Antibody substitutions against a BrnT family toxin from Desulfovibrionaceae

The site on this BrnT family toxin posed a mixed chemical problem. Its strands offered hydrophobic side chains and backbone groups, an adjoining loop was rich in aspartate, and a helix lay near the chain's end. An antibody Fv had to cover the nonpolar surface while finding partners for the polar groups it buried. All structures and outcomes here were computed predictions of binding, and none came from an experiment.

Target sequence: MRFEFDTNKSHANRTKHGIDFIEIQALWDDPDLLVIPAKTEDEPRFLAIGRIAGKHWSVVITFRGQAVRIISARRSRKNEVLLYEG

Starting Fv: VH: QVQLVESGGGVVQPGRSLRLSCAASGFTLSNKAIHWVRQAPGKGLEWVAVMKGDGGTTDYVDSVKGRFTISRDNSKNTLYLQMNRLRAEDTAVYYCARIHGNSNYDVPISVYNGFNVWGQGTTVTVSS VL: DIQMTQSPSSLSASVGDRVTITCRASQGIGYAIGWYQQKPGKAPKRLIYAAALLSSGVPSRFSGSGSGTEFTLTISSVQPEDFVTYYCLQGYSLPYTFGGGTKVEIK

The predicted pose of the binder on its target:
């Protein structure tokens, strides 16, 4: 799977949320990765919810042809964890 | 590790009944949607039925409605497919399959993830 | 019910060929499609979900695209182990429905 992202946004995301857009790619090793639609008016966006080393992360993505563009990444909120775990 | 294992297949005459089991391990059945998918010999895949994690919401393909019933035993972490009044066209390999996510909501989680866990199947043959 | 029209029903290819398989939905389904590989005598294996997301452990030669009503699975350079059957599945609304399948055969 190919990923794209803005390098400046990746660095800012690490400062703000403790993970950059290279590190978050490990989320796609989660066989139980959950993908749901995210609200948007421009291009379709999606929320990917998964686990890395026992921690839940939520990632906003969009599709660029056959590549996945990472928009933002953060620790999952309580309702997102409930949706992922049940 | 997350696993589904089907059992209970066999050879039966038309009009008879069978009960298939789908035993889950590595996750709790009670908050997941579990589906049955079948494949007749030499044919494609056909969705058959679902039970949502709440245990009360079920749905079936029209050809089996009134004949097949899903039930669940949470203490055994096992789902059942009761198949009554079997017909020759019910001959197939039967798989159970899981969609990830909390199916207690009517959300489109299954819409995007599809079946990420499958059992290996159990064969049902309905013949004279 | 949503019908999934999968084409072709079979195709012949040589190792290294680019293979394209198409599914057309009878109504819009957004990105709610998956692609499955099935080897003889085995359970289906999810290759692609959410139209374009590659499942863990699936080789990068597989890719998916499309939205709405028209979807494709592409194998960029077919390998000997890829000469098996492929199915699309819509997960937009119950009953979920599979395409008719595509058998990829060695030329």
């Amino acid at each position: 799977m190919r990923f794209e992202f803005d390098t400046n946004k990746s660095h800012a995301n690490r400062t703000k949320h403790g993970i950059d857009f290279i590190e978050i790619q490990a989320l796609w090793d989660d066989p139980d990765l959950l993908v749901i639609p995210a609200k948007t008016e421009d291009e379709p966006r999606f929320l990917a919810i998964g686990r890395i080393a026992g921690k839940h992360w939520s990632v906003v993505i969009t599709f660029r042809g056959q590549a996945v563009r990472i928009i933002s990444a953060r620790r999952s909120r309580k309702n997102e964890v409930l949706l992922y775990e049940g | 590790q997350v696993q589904l294992v089907e059992s209970g297949g066999g050879v039966v005459q038309p009009g008879r009944s069978l009960r298939l089991s789908c035993a889950a391990s590595g996750f709790t059945l009670s908050n997941k949607a579990i589906h049955w998918v079948r494949q007749a010999p030499g044919k494609g895949l056909e969705w058959v039925a679902v039970m949502k994690g709440d245990g009360g919401t079920t749905d079936y393909v029209d050809s089996v409605k009134g004949r097949f019933t899903i039930s669940r035993d949470n203490s055994k972490n096992t789902l059942y497919l009761q198949m009554n009044r079997l017909r020759a066209e019910d001959t197939a390999v039967y798989y159970c399959a899981r969609i990830h996510g909390n199916s207690n909501y009517d959300v489109p989680i299954s819409v995007y993830n599809g079946f990420n866990v499958w059992g290996q199947g159990t064969t049902v043959t309905v013949s004279s | 019910d949503i019908q999934m029209t999968q084409s072709p029903s079979s195709l012949s290819a040589s190792v290294g060929d680019r293979v394209t398989i198409t599914c057309r939905a009878s109504q819009g389904i957004g990105y709610a499609i998956g692609w499955y590989q099935q080897k003889p005598g085995k359970a289906p294996k999810r290759l692609i979900y959410a139209a374009a997301l590659l499942s863990s452990g699936v080789p990068s030669r597989f890719s998916g695209s499309g939205s709405g009503t028209e979807f494709t699975l592409t194998i960029s350079s077919v390998q000997p182990e890829d000469f098996v059957t492929y199915y699309c599945l819509q997960g937009y609304s119950l009953p979920y429905t599979f395409g008719g399948g595509t058998k990829v055969e060695i030329k």

Residues are numbered sequentially along each chain, not by an antibody convention. The starting design served as the first running best.

Trial 1. Heavy-chain Tyr112Leu with light-chain Tyr31Thr was disfavored by the calculation. Tyr112, in CDR-H3, had rested against target Val35, Pro37 and Phe46, and Tyr31, in CDR-L1, against target Pro44, Phe46 and Phe63. The variant could not be placed reliably on the target. Broad rings probably covered this proline- and phenylalanine-rich patch better than smaller side chains, although the two losses could not be separated.

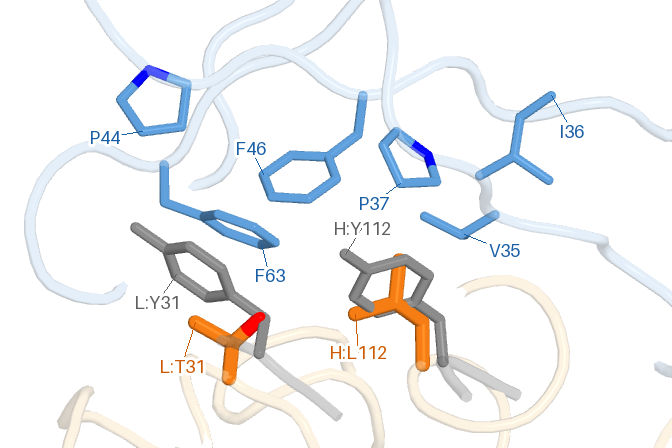
Heavy-chain Tyr112Leu and light-chain Tyr31Thr near target Pro37, Pro44, Phe46 and Phe63, with old side chains gray, new ones orange and target residues blue. Dashes in these pictures mark polar contacts in a single prediction; a bond that most other predictions lack is treated as absent in the text.

Trial 2. Heavy-chain Pro108Ala and light-chain Leu53Ile left the prediction essentially unchanged. Ile53, in CDR-L2, kept the leucine's contacts with target Met1, Val35 and Phe63, as suited an equally hydrophobic isomer. Ala108, in CDR-H3, gave up the proline's contact with target Pro37. Other losses included the salt bridge from heavy-chain Arg98 to target Asp32, without evident net cost. The substitutions were not retained.

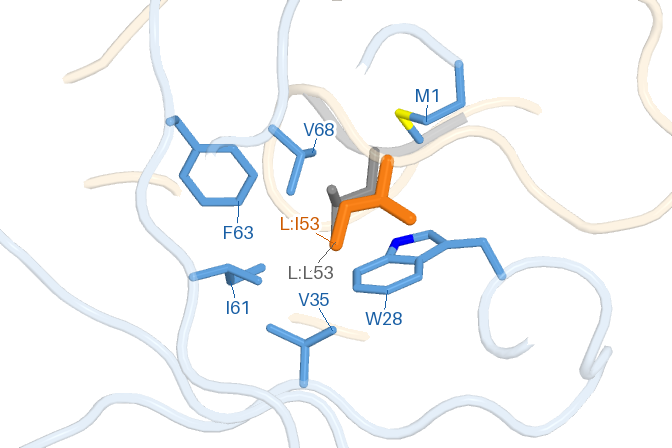
Light-chain Leu53Ile among target Met1, Val35, Ile61 and Phe63.

Trial 3. The calculation disfavored heavy-chain Ile109Thr combined with Asn113Ala, both in CDR-H3. Ile109 had lain against target Leu34 and Leu83, while Asn113 had hydrogen-bonded to the backbone of target Leu33 and Val35. No dependable binding geometry emerged. Threonine offered less nonpolar surface and alanine had no hydrogen-bonding side chain, so either could have been responsible.

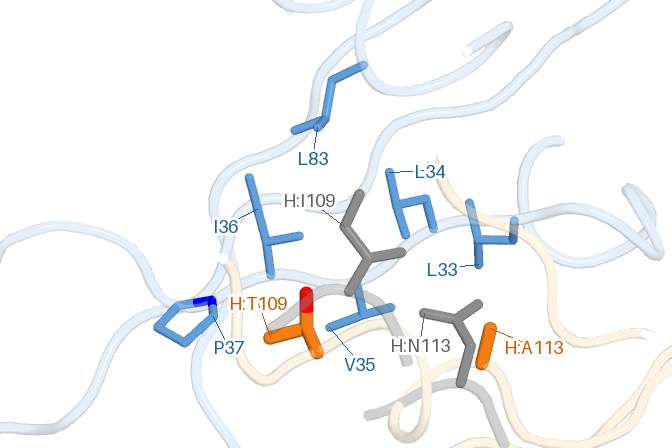
Heavy-chain Ile109Thr and Asn113Ala beside target Leu33, Leu34, Val35 and Leu83.

Trial 4. Heavy-chain Pro108Asp with light-chain Leu54Val was favored and became the running best. Asp108 lost the contact with target Pro37, and Val54, in CDR-L2, still touched target Met1. The gains appeared elsewhere, where heavy-chain Tyr105 reached target Leu82 and light-chain Ser56 settled against target Asp29. The loops may have adjusted slightly, but neither substitution could be credited alone.

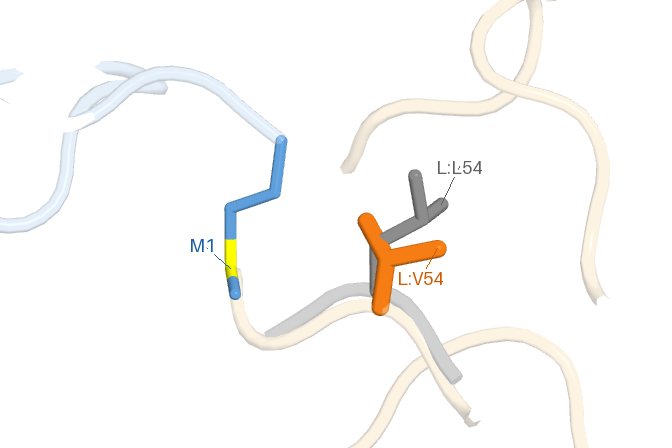
Light-chain Leu54Val next to target Met1.

Trial 5. Heavy-chain Asn102Gln plus light-chain Ser56Arg was disfavored relative to the new running best. Asn102, in CDR-H3, had shared a main-chain hydrogen bond with target Leu83 and contacted target Leu83 and Gly86, whereas glutamine only grazed Gly86. Ser56, in CDR-L2, had hydrogen-bonded to the backbone of target Asp29, but arginine kept only the contact with target Pro31. Both longer side chains seemed ill suited to close approaches to the backbone.

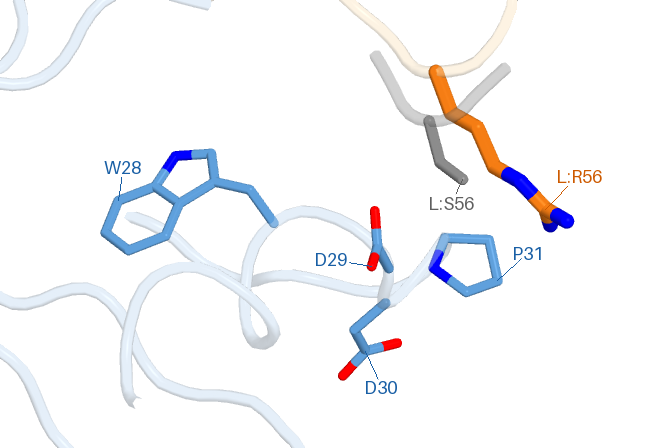
Light-chain Ser56Arg beside target Trp28, Asp29, Asp30 and Pro31.

Trial 6. Pairing heavy-chain Asn31Ile with His100Tyr was disfavored. Ile31, in CDR-H1, still touched target Gly86 but lost the asparagine's hydrogen bond to its backbone. His100, in CDR-H3, had bonded to the backbone of target Asp32 and Tyr84, while tyrosine merely leaned on Asp32. The heavy-chain Arg98 salt bridge also disappeared. Histidine's compact ring, with its two nitrogens, plausibly linked these target segments in a way that a phenol could not.

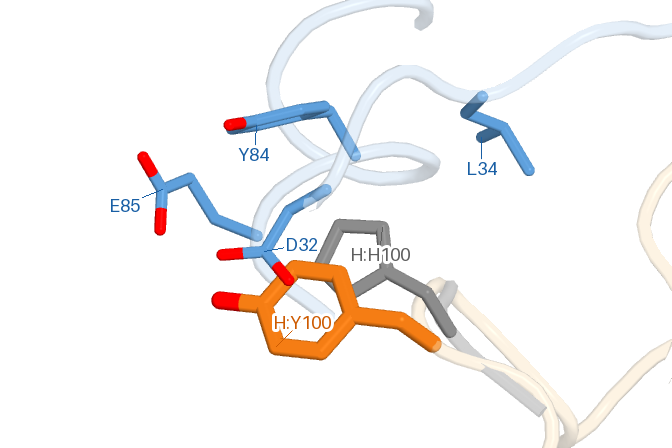
Heavy-chain His100Tyr near target Asp32, Leu34, Tyr84 and Glu85.

Trial 7. Heavy-chain Ile109Pro together with Asn113Lys was strongly disfavored. In the running best, Ile109 contacted target Leu34, Ile36 and Leu83, and Asn113 bonded to the backbone of target Val35. The variant's placement was uncertain. Proline may have distorted CDR-H3, or lysine may have put a charge against a hydrophobic strand. As in trial 3, the positions changed together.

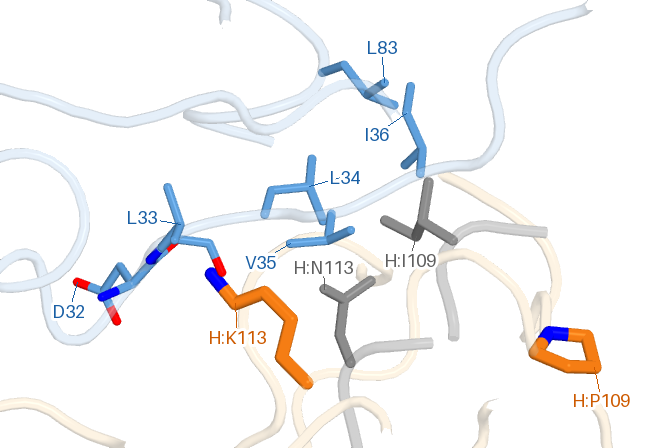
Heavy-chain Ile109Pro and Asn113Lys by target Leu34, Val35, Ile36 and Leu83.

Trial 8. The calculation disfavored heavy-chain Asn116Lys with light-chain Ser56Arg. Lys116, in CDR-H3, turned a hydrogen bond to target Asp32 into a salt bridge, and Arg56 also paired with Asp32. However, heavy-chain Arg98 lost its own bridge to that residue, the Ser56 bond to target Asp29 was gone, and heavy-chain His100 no longer rested on target Tyr84. The added cations apparently competed for a carboxylate that already had partners.

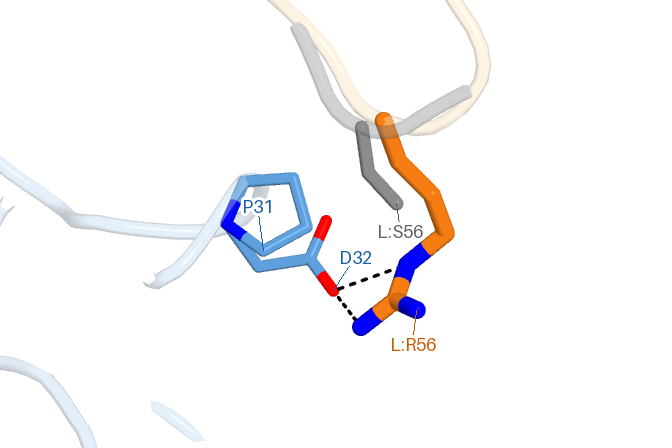
Light-chain Ser56Arg near target Pro31 and Asp32, with the old binder laid onto the new pose.

Trial 9. Heavy-chain Asn116Asp and light-chain Leu53Arg were heavily disfavored. Asn116 had bonded to target Asp32, and Leu53 had sat among target Met1, Val35, Ile61 and Phe63. The modelled complex was too uncertain to interpret. Aspartate would be expected to repel Asp32, and arginine to pay for burying its charge among hydrophobic residues.

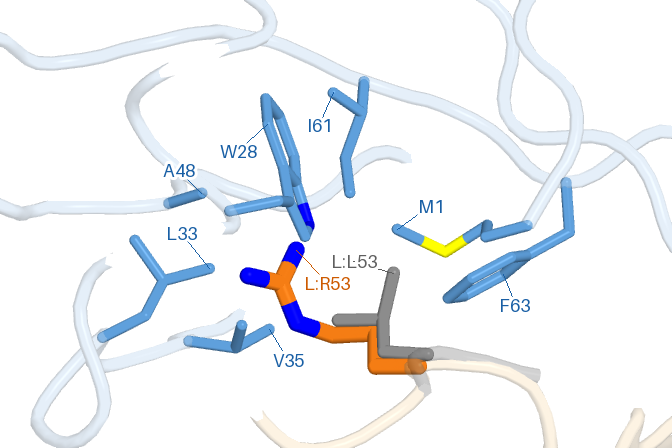
Light-chain Leu53Arg near target Met1, Val35, Ile61 and Phe63, with the variant laid onto the earlier design's pose.

Trial 10. Light-chain Tyr31Ser with Ser56Thr came out disfavored. Ser31 only brushed target Phe46, giving up the tyrosine's coverage of target Pro44 and Phe63. Thr56 traded the bond to target Asp29 for bonds to the backbone of target Trp28 and Asp30. Since threonine still found partners, the missing ring seemed the likelier cause, consistent with trial 1.

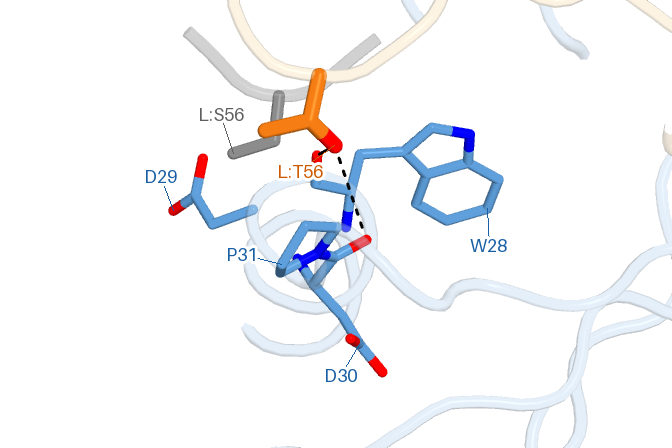
Light-chain Ser56Thr alongside target Trp28, Asp29, Asp30 and Pro31.

Trial 11. Heavy-chain Tyr105Val with light-chain Ala52Pro was strongly favored by the calculation, and both were carried into the running best. Val105, in CDR-H3, kept contact with target Leu83 but released target Leu82. Pro52, in CDR-L2, retained the alanine's contact with target Phe63 and added target Gln66. Proline may have stiffened its loop, and valine may have fitted the helix more easily. These modest contact changes did not fully explain so large a gain.

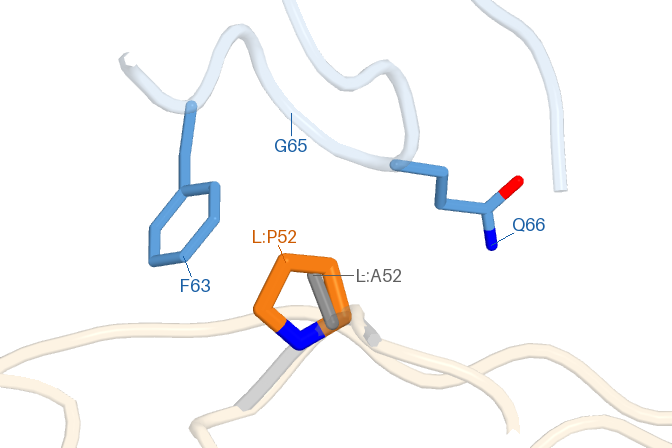
Light-chain Ala52Pro beside target Phe63, Gly65 and Gln66.

Trial 12. Heavy-chain Ser110Gln, combined with the reversion light-chain Val54Leu, was sharply disfavored. Position 110, in CDR-H3, made no persistent contact with the target as either residue, and Leu54 touched target Met1 just as valine had. Heavy-chain Asn113 even gained a contact with target Leu34. The contacts did not account for the drop.

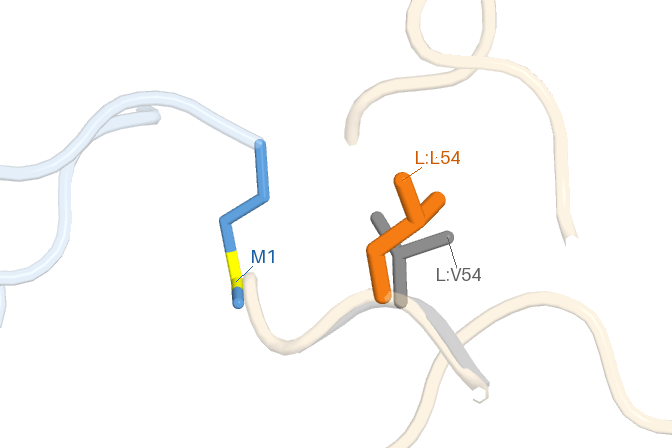
Light-chain Val54Leu next to target Met1.

Trial 13. The calculation disfavored heavy-chain Gly55Glu plus Val111Phe. Neither position, in CDR-H2 and CDR-H3 respectively, held a stable target contact before or after. Elsewhere, heavy-chain Asn116 lost its bond to target Asp32, and heavy-chain His100 exchanged packing against target Tyr84 for Leu34. The effect was presumably indirect, perhaps through altered loop shape.

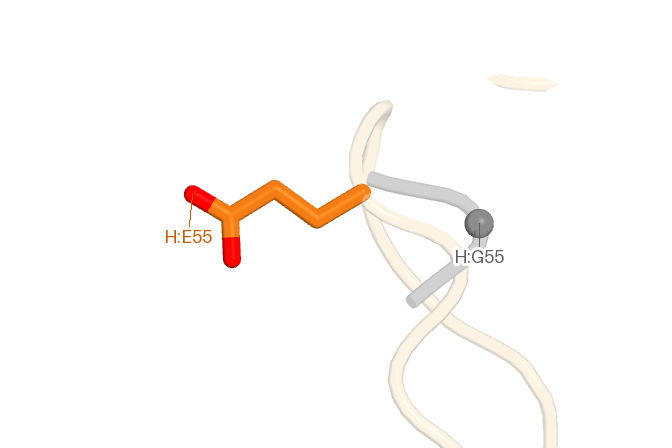
Heavy-chain Gly55Glu, with the old binder laid onto the new pose and no target residue close enough to draw.

Trial 14. Heavy-chain Asp54Ile with Ser110Gln was strongly disfavored. Neither position 54, in CDR-H2, nor position 110 engaged the target consistently in either design. However, heavy-chain Asn102 stopped packing against target Leu83, and heavy-chain Ile109 shifted from target Leu34 to Ile36. Ser110Gln was shared with trial 12, another large loss, suggesting that serine supported the CDR-H3 conformation, although it was never changed alone.

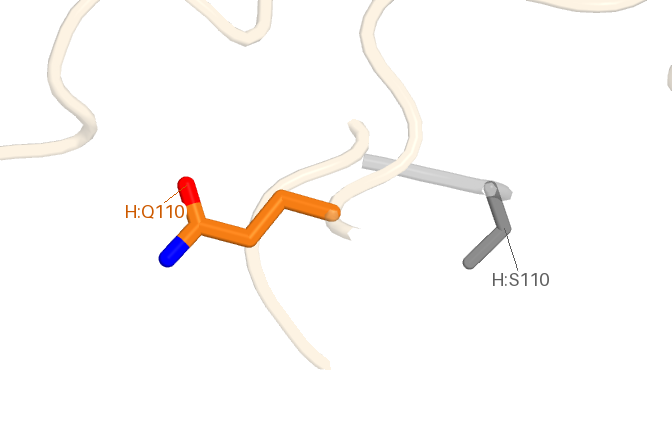
Heavy-chain Ser110Gln, with the old binder laid onto the new pose and no target residue near enough to show.

Trial 15. Heavy-chain Arg98Ser and Asn116Val were together heavily disfavored. These CDR-H3 residues had supplied the salt bridge and a hydrogen bond to target Asp32, and the variant had no trustworthy docked arrangement. Serine was probably too short to reach, and valine had no polar side chain to offer the carboxylate.

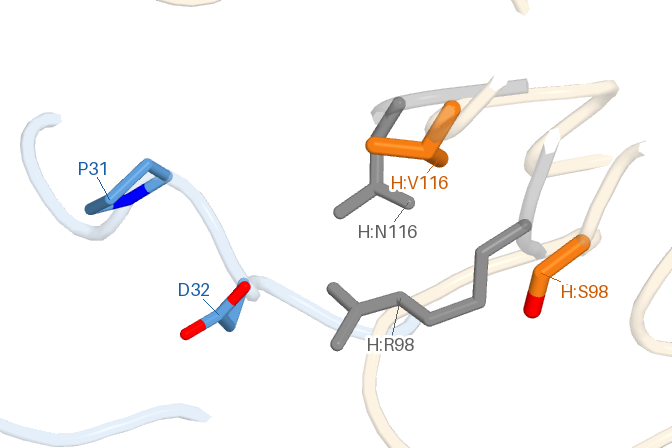
Heavy-chain Arg98Ser and Asn116Val near target Pro31 and Asp32.

Trial 16. Heavy-chain Asn31His with Tyr112Trp was disfavored. Asn31 had only skimmed target Glu85 and Gly86, and histidine made no lasting contact. Trp112 lost the tyrosine's contacts with target Pro37 and Phe46, while neighboring heavy-chain Val111 came against target Val35, Ile36 and Pro37. The bulkier indole may have forced the loop to rearrange.

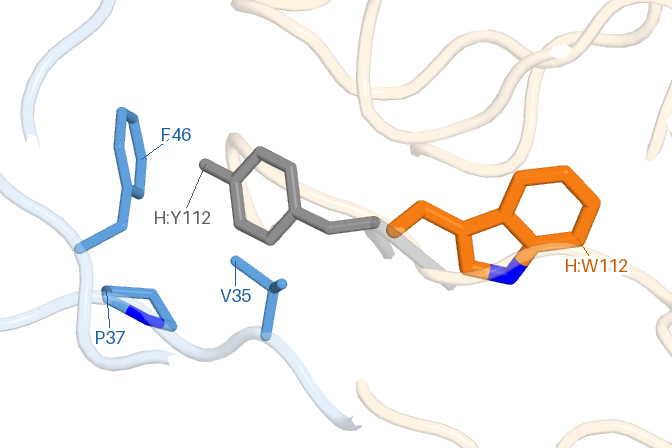
Heavy-chain Tyr112Trp near target Val35, Pro37 and Phe46.

The overall best was the design from trial 11, carrying heavy-chain Tyr105Val and Pro108Asp and light-chain Ala52Pro and Leu54Val. The calculation strongly favored it over the start and modelled its interface with confidence.

Final Fv: VH: QVQLVESGGGVVQPGRSLRLSCAASGFTLSNKAIHWVRQAPGKGLEWVAVMKGDGGTTDYVDSVKGRFTISRDNSKNTLYLQMNRLRAEDTAVYYCARIHGNSNVDVDISVYNGFNVWGQGTTVTVSS VL: DIQMTQSPSSLSASVGDRVTITCRASQGIGYAIGWYQQKPGKAPKRLIYAAPLVSSGVPSRFSGSGSGTEFTLTISSVQPEDFVTYYCLQGYSLPYTFGGGTKVEIK

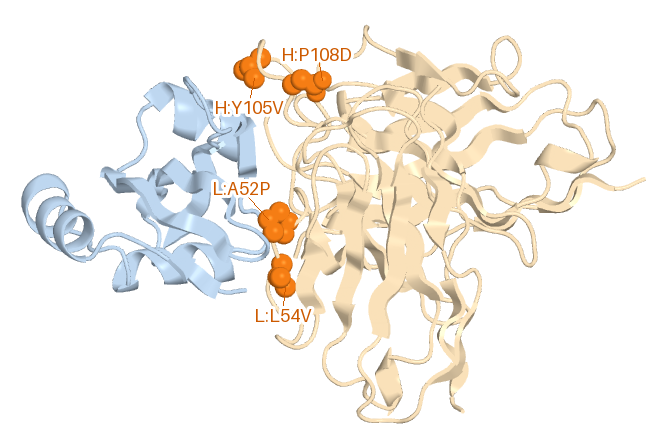
The whole final complex, with the target pale blue, the binder pale orange and side chains differing from the start as orange spheres.

Because substitutions were tested in pairs, the preferences at individual positions remained inferences. On the target's nonpolar surface, the predictions favored tyrosines at heavy-chain 112 and light-chain 31 over Pro37, Pro44, Phe46 and Phe63. They favored an aliphatic residue at light-chain 53 against target Val35 and Phe63, and isoleucine at heavy-chain 109 against target Leu34. Compact heavy-chain Val105 and light-chain Pro52, which arrived together, suited target Leu83 and Phe63 respectively.

For the polar groups, the predictions favored heavy-chain Arg98 and a neutral Asn116 at target Asp32. They also favored heavy-chain His100, Asn102 and Asn113 and light-chain Ser56, which hydrogen-bonded to the target's backbone. They argued against crowding Asp32 with extra charge of either sign, putting charge on the hydrophobic strands, shrinking the two tyrosines or enlarging heavy-chain Tyr112. They also cautioned against adding bulk at heavy-chain 110 and 111, even though those residues made no regular contact with the target in the final design.